Editing a Minibinder Against a Polyporaceae RNase III Domain-Containing Protein

The target was an RNase III domain-containing protein from Polyporaceae, possibly one domain of it.

Target sequence: MATELPPAPPIPGEAMLEIFVHRSLRNTGNALNPDSAYGNGERLVALGSKVLEAVYAHVLFRKKPPMSAAALSIEQEKLPEHVARWVGEYQWMEKIRHSQDVDLYTPEETRYIMDAYVGAVFVAGGYLTLYNWIESMVQALPADPEPVLHDED

Starting binder sequence: QNFTKEEQEQYKELMKVGRNLRKLYLEVNGGGEEQEPKALEYVMDFLRDFFPDVSEKVIKAVIEELKKQ

The two are predicted to dock like this:
């Protein structure tokens, strides 16, 4: 049974608006507050996509026993499926405010919201806050279950 | 209403969020007098969903202030 995810780190209200009010409700080129340090969701994604990849790789690197470089690359490729699981467990797609003619349940929209949130956590809390959150989410993933040996009764 | 320092900071943050979201709702939905209560409901639902650590007292104070605008 998978462990429940930790609460996502808090982010400022300006970032919440940019992430959870879908761009279909406005012109996607316009930030709700153009002078904000958090910018618009696309700026948050540009940052978040890079730091998510780096932090996830760092979390994997520190696992024991250490993985080979080839094993790290294979595990890195699983990040998209982990993102989909995490977004679903946080139920973020259900919370997005959007127009009726948008299909939110796509891999692209799922990755977008995780990247944007990761970007916002990084801006607000820095690397360590982000690292601890990502590490906790990775730890909450179901392990490949080893069958518990049952007593033969 | 006597707010703690934390509640005052929450109120200020939520006022920014609420003002922007109300404005967006009215821009999308036509902005008539009949839309004002719907916009405020939309804002209140958003604040409850995304700021669960903020008390109802603070959220309601934000909504009451937005009504005056």
């Amino acid at each position: 049974m998978a462990t429940e995810l930790p609460p996502a780190p808090p982010i400022p209200g300006e970032a919440m608006l940019e992430i959870f009010v879908h761009r279909s409700l406005r012109n996607t080129g316009n930030a709700l507050n153009p002078d904000s340090a958090y910018g618009n969701g696309e700026r948050l994604v540009a940052l978040g996509s890079k730091v998510l990849e780096a932090v996830y790789a760092h979390v994997l690197f520190r696992k024991k026993p250490p993985m080979s470089a080839a094993a790290l690359s294979i595990e890195q490729e699983k990040l998209p499926e982990h993102v989909a699981r995490w977004v679903g467990e946080y139920q973020w797609m259900e919370k997005i405010r959007h127009s009726q003619d948008v299909d939110l349940y796509t891999p692209e929209e799922t990755r977008y919201i995780m990247d944007a949130y990761v970007g916002a956590v990084f801006v607000a809390g820095g690397y360590l806050t982000l690292y601890n959150w990502i590490e906790s989410m990775v730890q909450a993933l179901p392990a490949d279950p080893e069958p518990v040996l049952h007593d033969e009764d | 209403q006597n707010f703690t320092k934390e509640e005052q900071e929450q109120y200020k943050e939520l006022m920014k969020v609420g003002r922007n979201l109300r404005k967006l709702y009215l821009e999308v939905n036509g902005g008539g007098e009949e839309q004002e209560p719907k916009a405020l409901e939309y804002v209140m639902d958003f604040l409850r969903d995304f700021f669960p650590d903020v008390s109802e007292k603070v959220i309601k104070a934000v909504i009451e202030e937005l009504k005056k605008q």

All structures and outcomes here were predictions, with no affinity measurements behind them.

Trial 1 applied F46L to the starting design, the first template, or running best. Binder F46, in helix 2, lay against target L17, F20, V21 and R97. The variant ranked far lower and was discarded. It could not be placed reliably on the target, suggesting that leucine failed to cover this largely hydrophobic patch as the aromatic ring had.

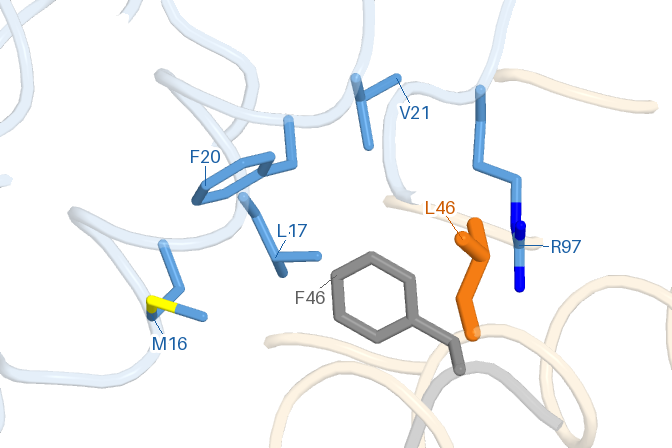
F46L, with the old side chain gray, the new one orange, and target M16, L17, F20, V21 and R97 blue. Here and below, any dashes link polar atoms that lie close in one sampled model; the description keeps to bonds found in a majority of the models.

Trial 2 made the edits D49M+F51L. Binder D49, in helix 2, formed a salt bridge with target R97, while F51, in the following loop, touched target G13 and M16. The pair was expected to reduce affinity and was dropped. No dependable binding arrangement emerged; losing the charge pair, the ring or both could have been responsible.

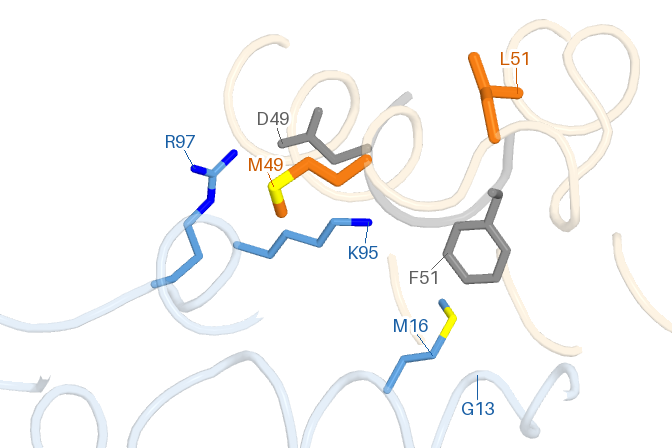
D49M+F51L with target G13, M16, K95 and R97.

Trial 3 introduced V17Y in binder helix 1, where valine rested on target G13 and L17. The result was greatly inferior by the score, so valine stayed. The binder's position became uncertain. Glycine lets a neighboring helix approach closely, probably leaving too little room for tyrosine.

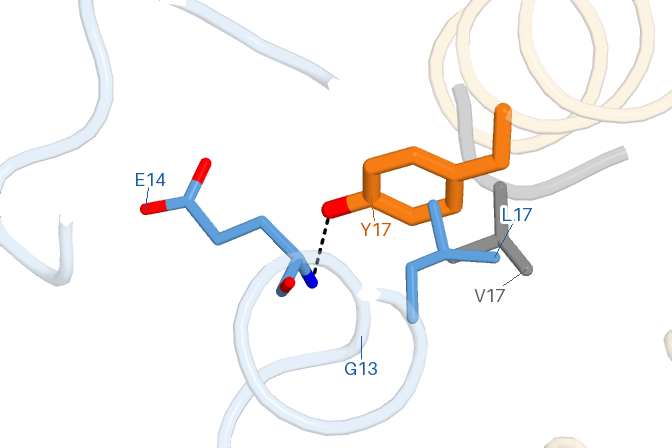
V17Y beside target G13, E14 and L17.

Trial 4, F46K, replaced the binder ring that met target L17, F20, V21 and R97. It ranked far below the template and was rejected. No convincing complex was predicted, plausibly because lysine brought a positive charge among nonpolar groups and close to an arginine.

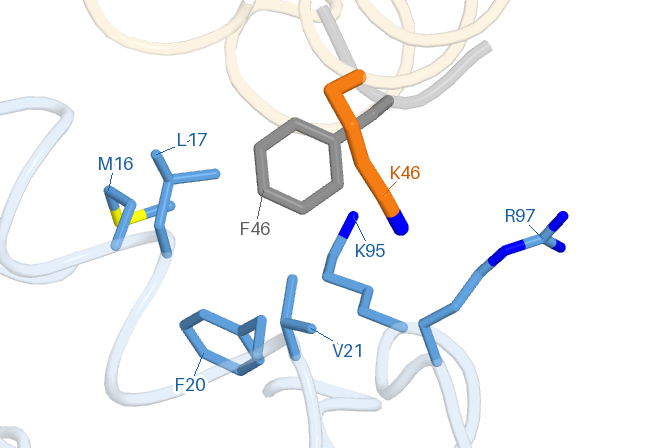
F46K with target M16, L17, F20, V21, K95 and R97.

Trial 5 tested E13P in helix 1. Binder E13 lay against target P12 and G13 and hydrogen-bonded to the G13 backbone. The edit was expected to reduce affinity sharply and was not kept. Its binding geometry was unresolved. Proline cannot reproduce glutamate's side-chain hydrogen bonding and may also have distorted this stretch of helix.

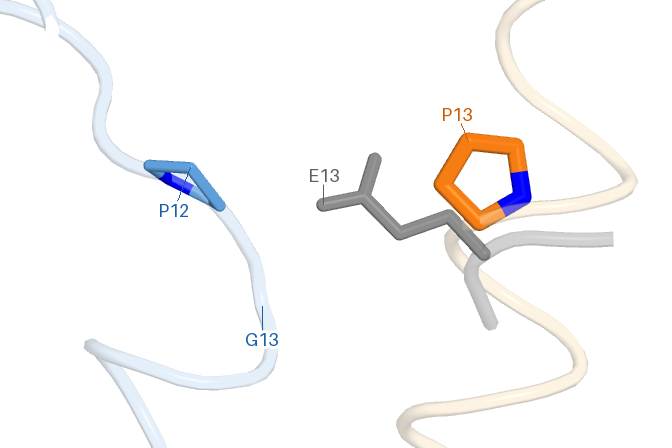
E13P near target P12 and G13.

Trial 6, D45I, changed a binder aspartate in helix 2 that only grazed target R97. The variant ranked much lower, leaving the template unchanged, and had no reliable placement. So slight a contact did not explain the loss, though a bulky, branched hydrophobe may have suited the site poorly.

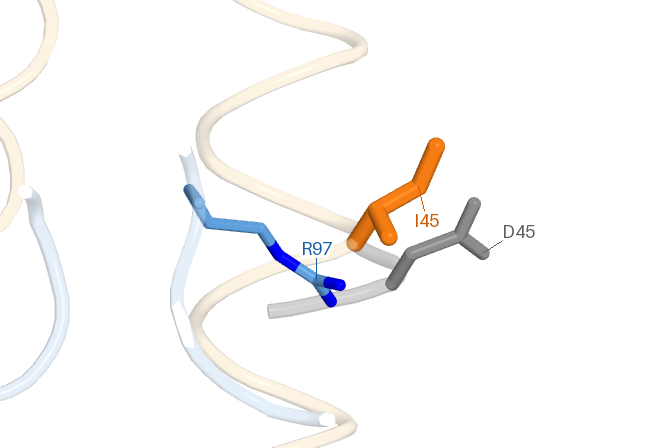
D45I beside target R97.

Trial 7 made Y42E in helix 2, where the binder's tyrosine leaned on target R97. The two designs were about equal by the score, and tyrosine remained. Glutamate found no lasting target contact, and binder F51 lost touch with target M16. Apparently neither original contact was essential.

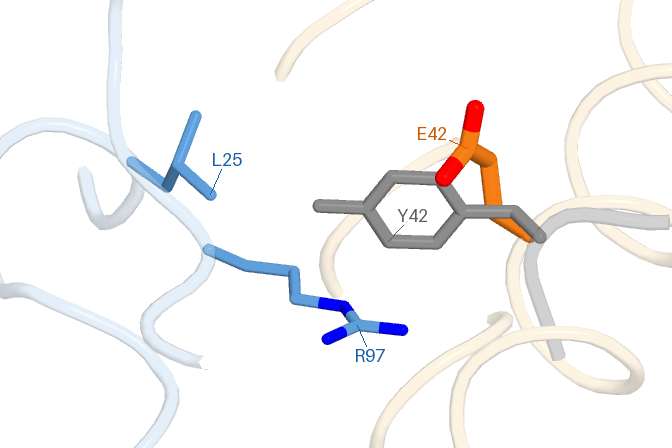
Y42E with target L25 and R97.

Trial 8 introduced F50L in helix 2, at a binder ring touching target M16, F20 and K95. The variant ranked higher and became the template. Leucine kept the same partners, so the contacts alone did not explain the gain. A smaller, nonplanar hydrophobe may have fitted between them more comfortably.

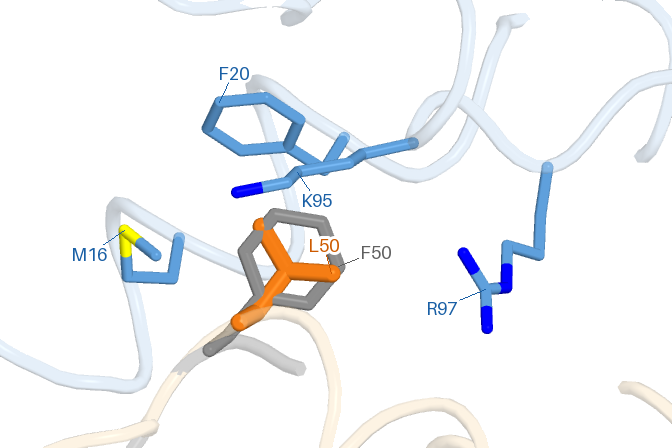
F50L with target M16, F20, K95 and R97.

Trial 9, F46D, put aspartate in place of the binder ring facing the patch around target F20, V21 and R97. Affinity was expected to fall steeply, and F46 was retained. The complex could not be modelled with confidence. Any attraction to target R97 was probably outweighed by lost nonpolar coverage and the cost of burying a charge.

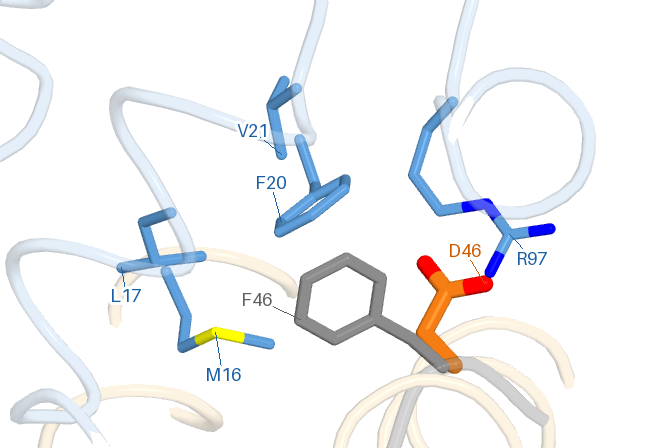
F46D with target M16, L17, F20, V21 and R97.

Trial 10 tested L21V in helix 1, where the binder's leucine pressed against target L17. It was inferior by the score and was set aside. Valine scarcely reached L17, although binder L24 gained a contact with target V21. Leucine's extra length seemed to matter more than that new contact.

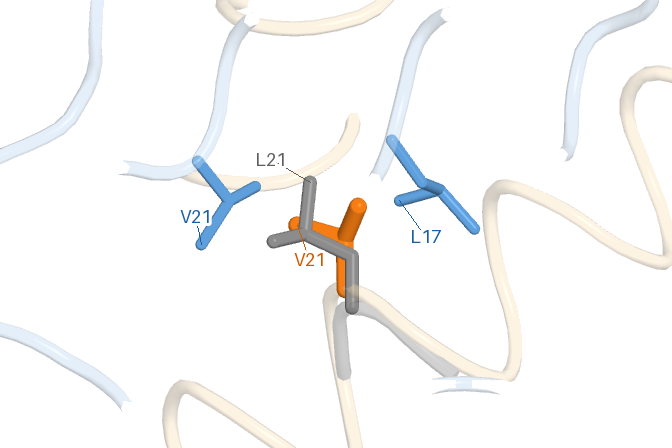
L21V near target L17 and V21.

Trial 11 combined V28L+N29H in helix 1. Binder V28 just brushed target L25, and binder N29 had no consistent partner on the target. The pair was expected to enhance affinity, and both edits entered the template. L28 now sat against target L25, while H29 made no persistent contact. Leucine's longer reach was a plausible cause, but neither edit was tested alone.

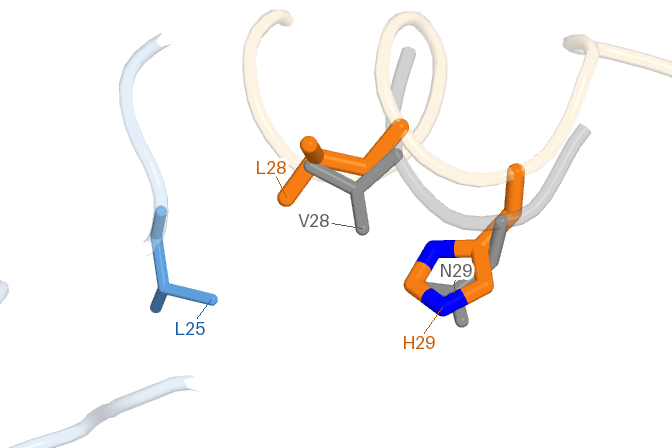
V28L+N29H with target L25.

Trial 12 made V17I+F51V. Binder V17 in helix 1 touched target G13 and L17, and the loop residue F51 met target G13 and M16. The variant ranked far lower, and neither edit was kept. No trustworthy placement was found. Crowding at binder position 17, a gap at 51 or both could have spoiled the fit around target G13.

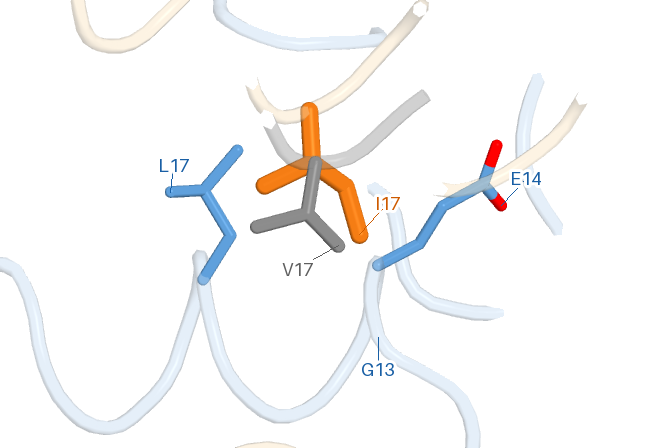
V17I beside target G13, E14 and L17.

Trial 13 introduced N20Y in helix 1, where the binder's asparagine contacted target L17 and N33. Expected affinity was essentially unchanged, so the template stood. Tyrosine kept target L17 and exchanged N33 for L32, apparently an even trade.

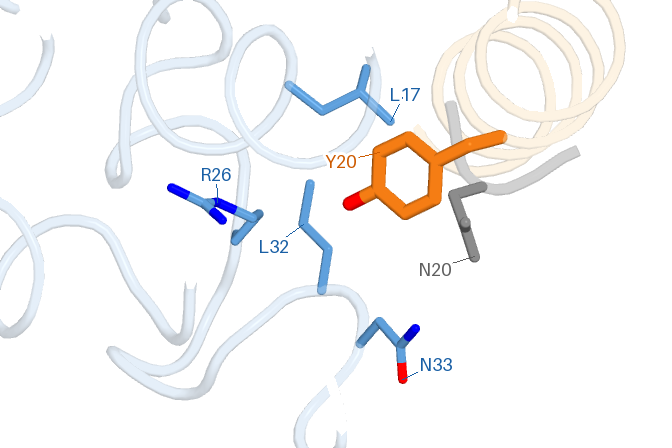
N20Y with target L17, R26, L32 and N33.

Trial 14, N20P, replaced the same binder asparagine, lying against target L17 and N33. This design was superior by the score and became the template. Proline touched target L17 and L32, just as tyrosine had, so the change of partners could not explain the gain by itself. Its compact ring or its influence on the backbone may have improved the fit.

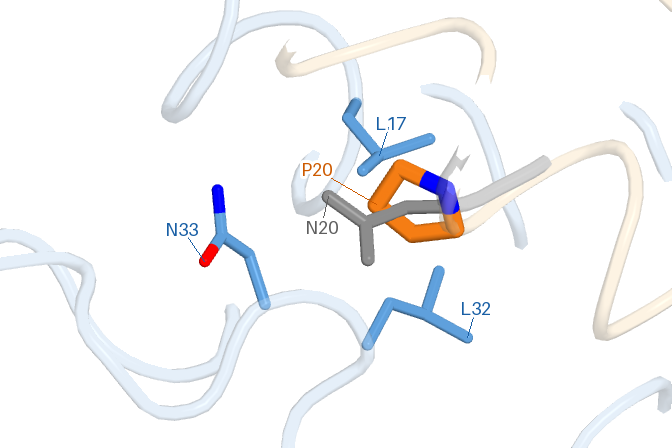
N20P with target L17, L32 and N33.

Trial 15 tested E13R+K16L in helix 1. Binder E13 touched target P12 and G13 and hydrogen-bonded to the latter's backbone, while binder K16 lay against target E14 in a salt bridge. The pair was expected to reduce affinity greatly and was rejected. R13 hydrogen-bonded to the backbone of target I11, L16 made a backbone hydrogen bond to target N33, and binder L24 lost target L32. The new bonds apparently did not replace the old interactions, though the cost could not be assigned to either edit.

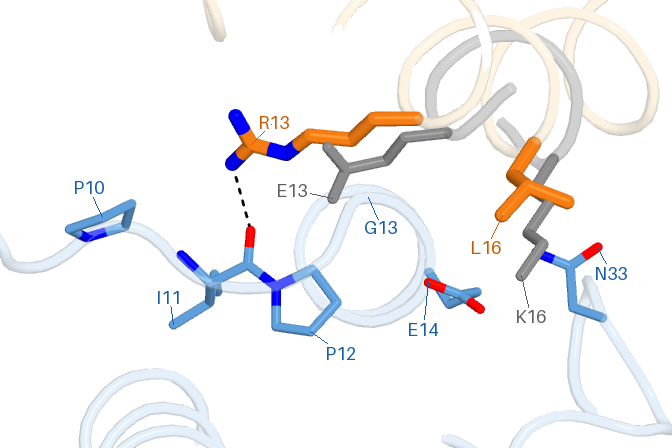
E13R+K16L with target P10, I11, P12, G13, E14 and N33.

Trial 16 made E65Q+Q69E, in binder helix 3 and the tail beyond it, where neither residue regularly met the target. The variant ranked about level with the template and was not adopted. The new residues also lacked lasting contacts, which probably explained the indifference.

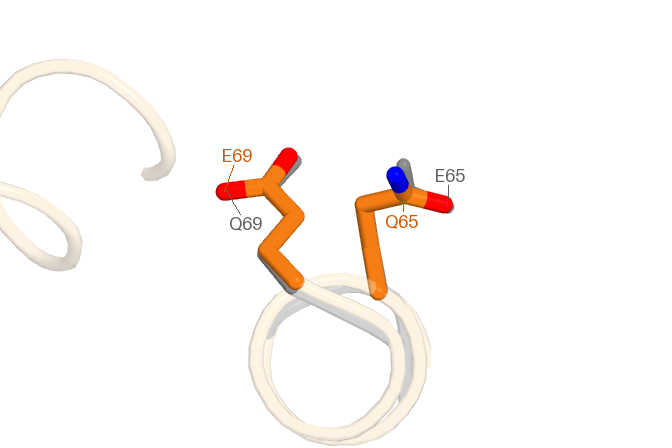
E65Q+Q69E, with no target residue near enough to draw.

Trial 17 introduced D45S in helix 2. In this template, binder D45 made a backbone hydrogen bond to target R97. The variant was comparable by the score, and aspartate stayed. Serine preserved that bond and added another to R97. Set beside D45I, this suggested that small size or polarity mattered more than negative charge.

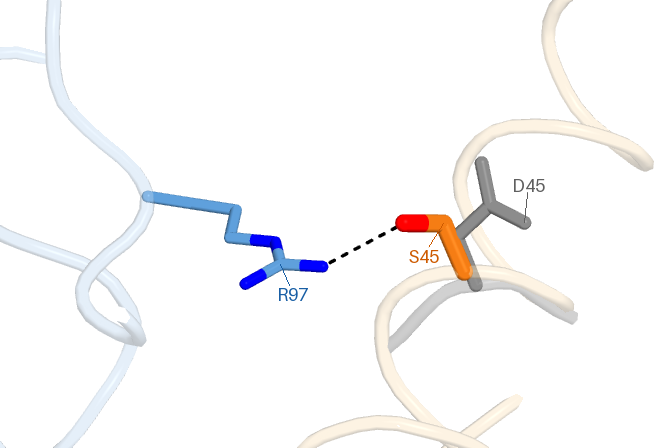
D45S beside target R97.

The best design was the template from trial 14, carrying N20P+V28L+N29H+F50L. It ranked far higher than the starting design, and its interface was predicted with confidence.

Final binder sequence: QNFTKEEQEQYKELMKVGRPLRKLYLELHGGGEEQEPKALEYVMDFLRDLFPDVSEKVIKAVIEELKKQ

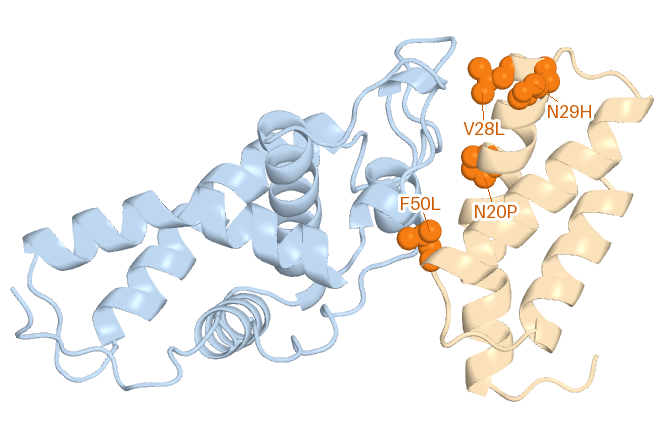
The whole final complex, with the target pale blue, the binder pale orange and side chains that differ from the start as orange spheres.

The predictions favored a binder with closely sized hydrophobic side chains, flanked by polar contacts. In helix 1, that meant small V17 against target G13 and L17, P20 against target L17 and L32, and L21 long enough to reach target L17. Binder L24 and L28 covered target L25, although L28 was only tested together with H29. In helix 2, the predictions preferred aromatic F46 against target F20, V21 and R97, but the smaller L50 against target M16, F20 and K95. Binder F51 completed the surface over target G13 and M16.

Around this core, the favored design kept E13 bonded to the backbone of target G13, K16 paired with target E14, and D49 paired with target R97, though those salt bridges were never edited alone. Binder position 45 accepted aspartate or serine, and the edits at 42, 65 and 69 mattered little. The predictions argued against leucine or a charge at binder position 46, tyrosine at 17, a shorter side chain at 21, proline at 13 and isoleucine at 45, as well as the pairs D49M+F51L, V17I+F51V and E13R+K16L.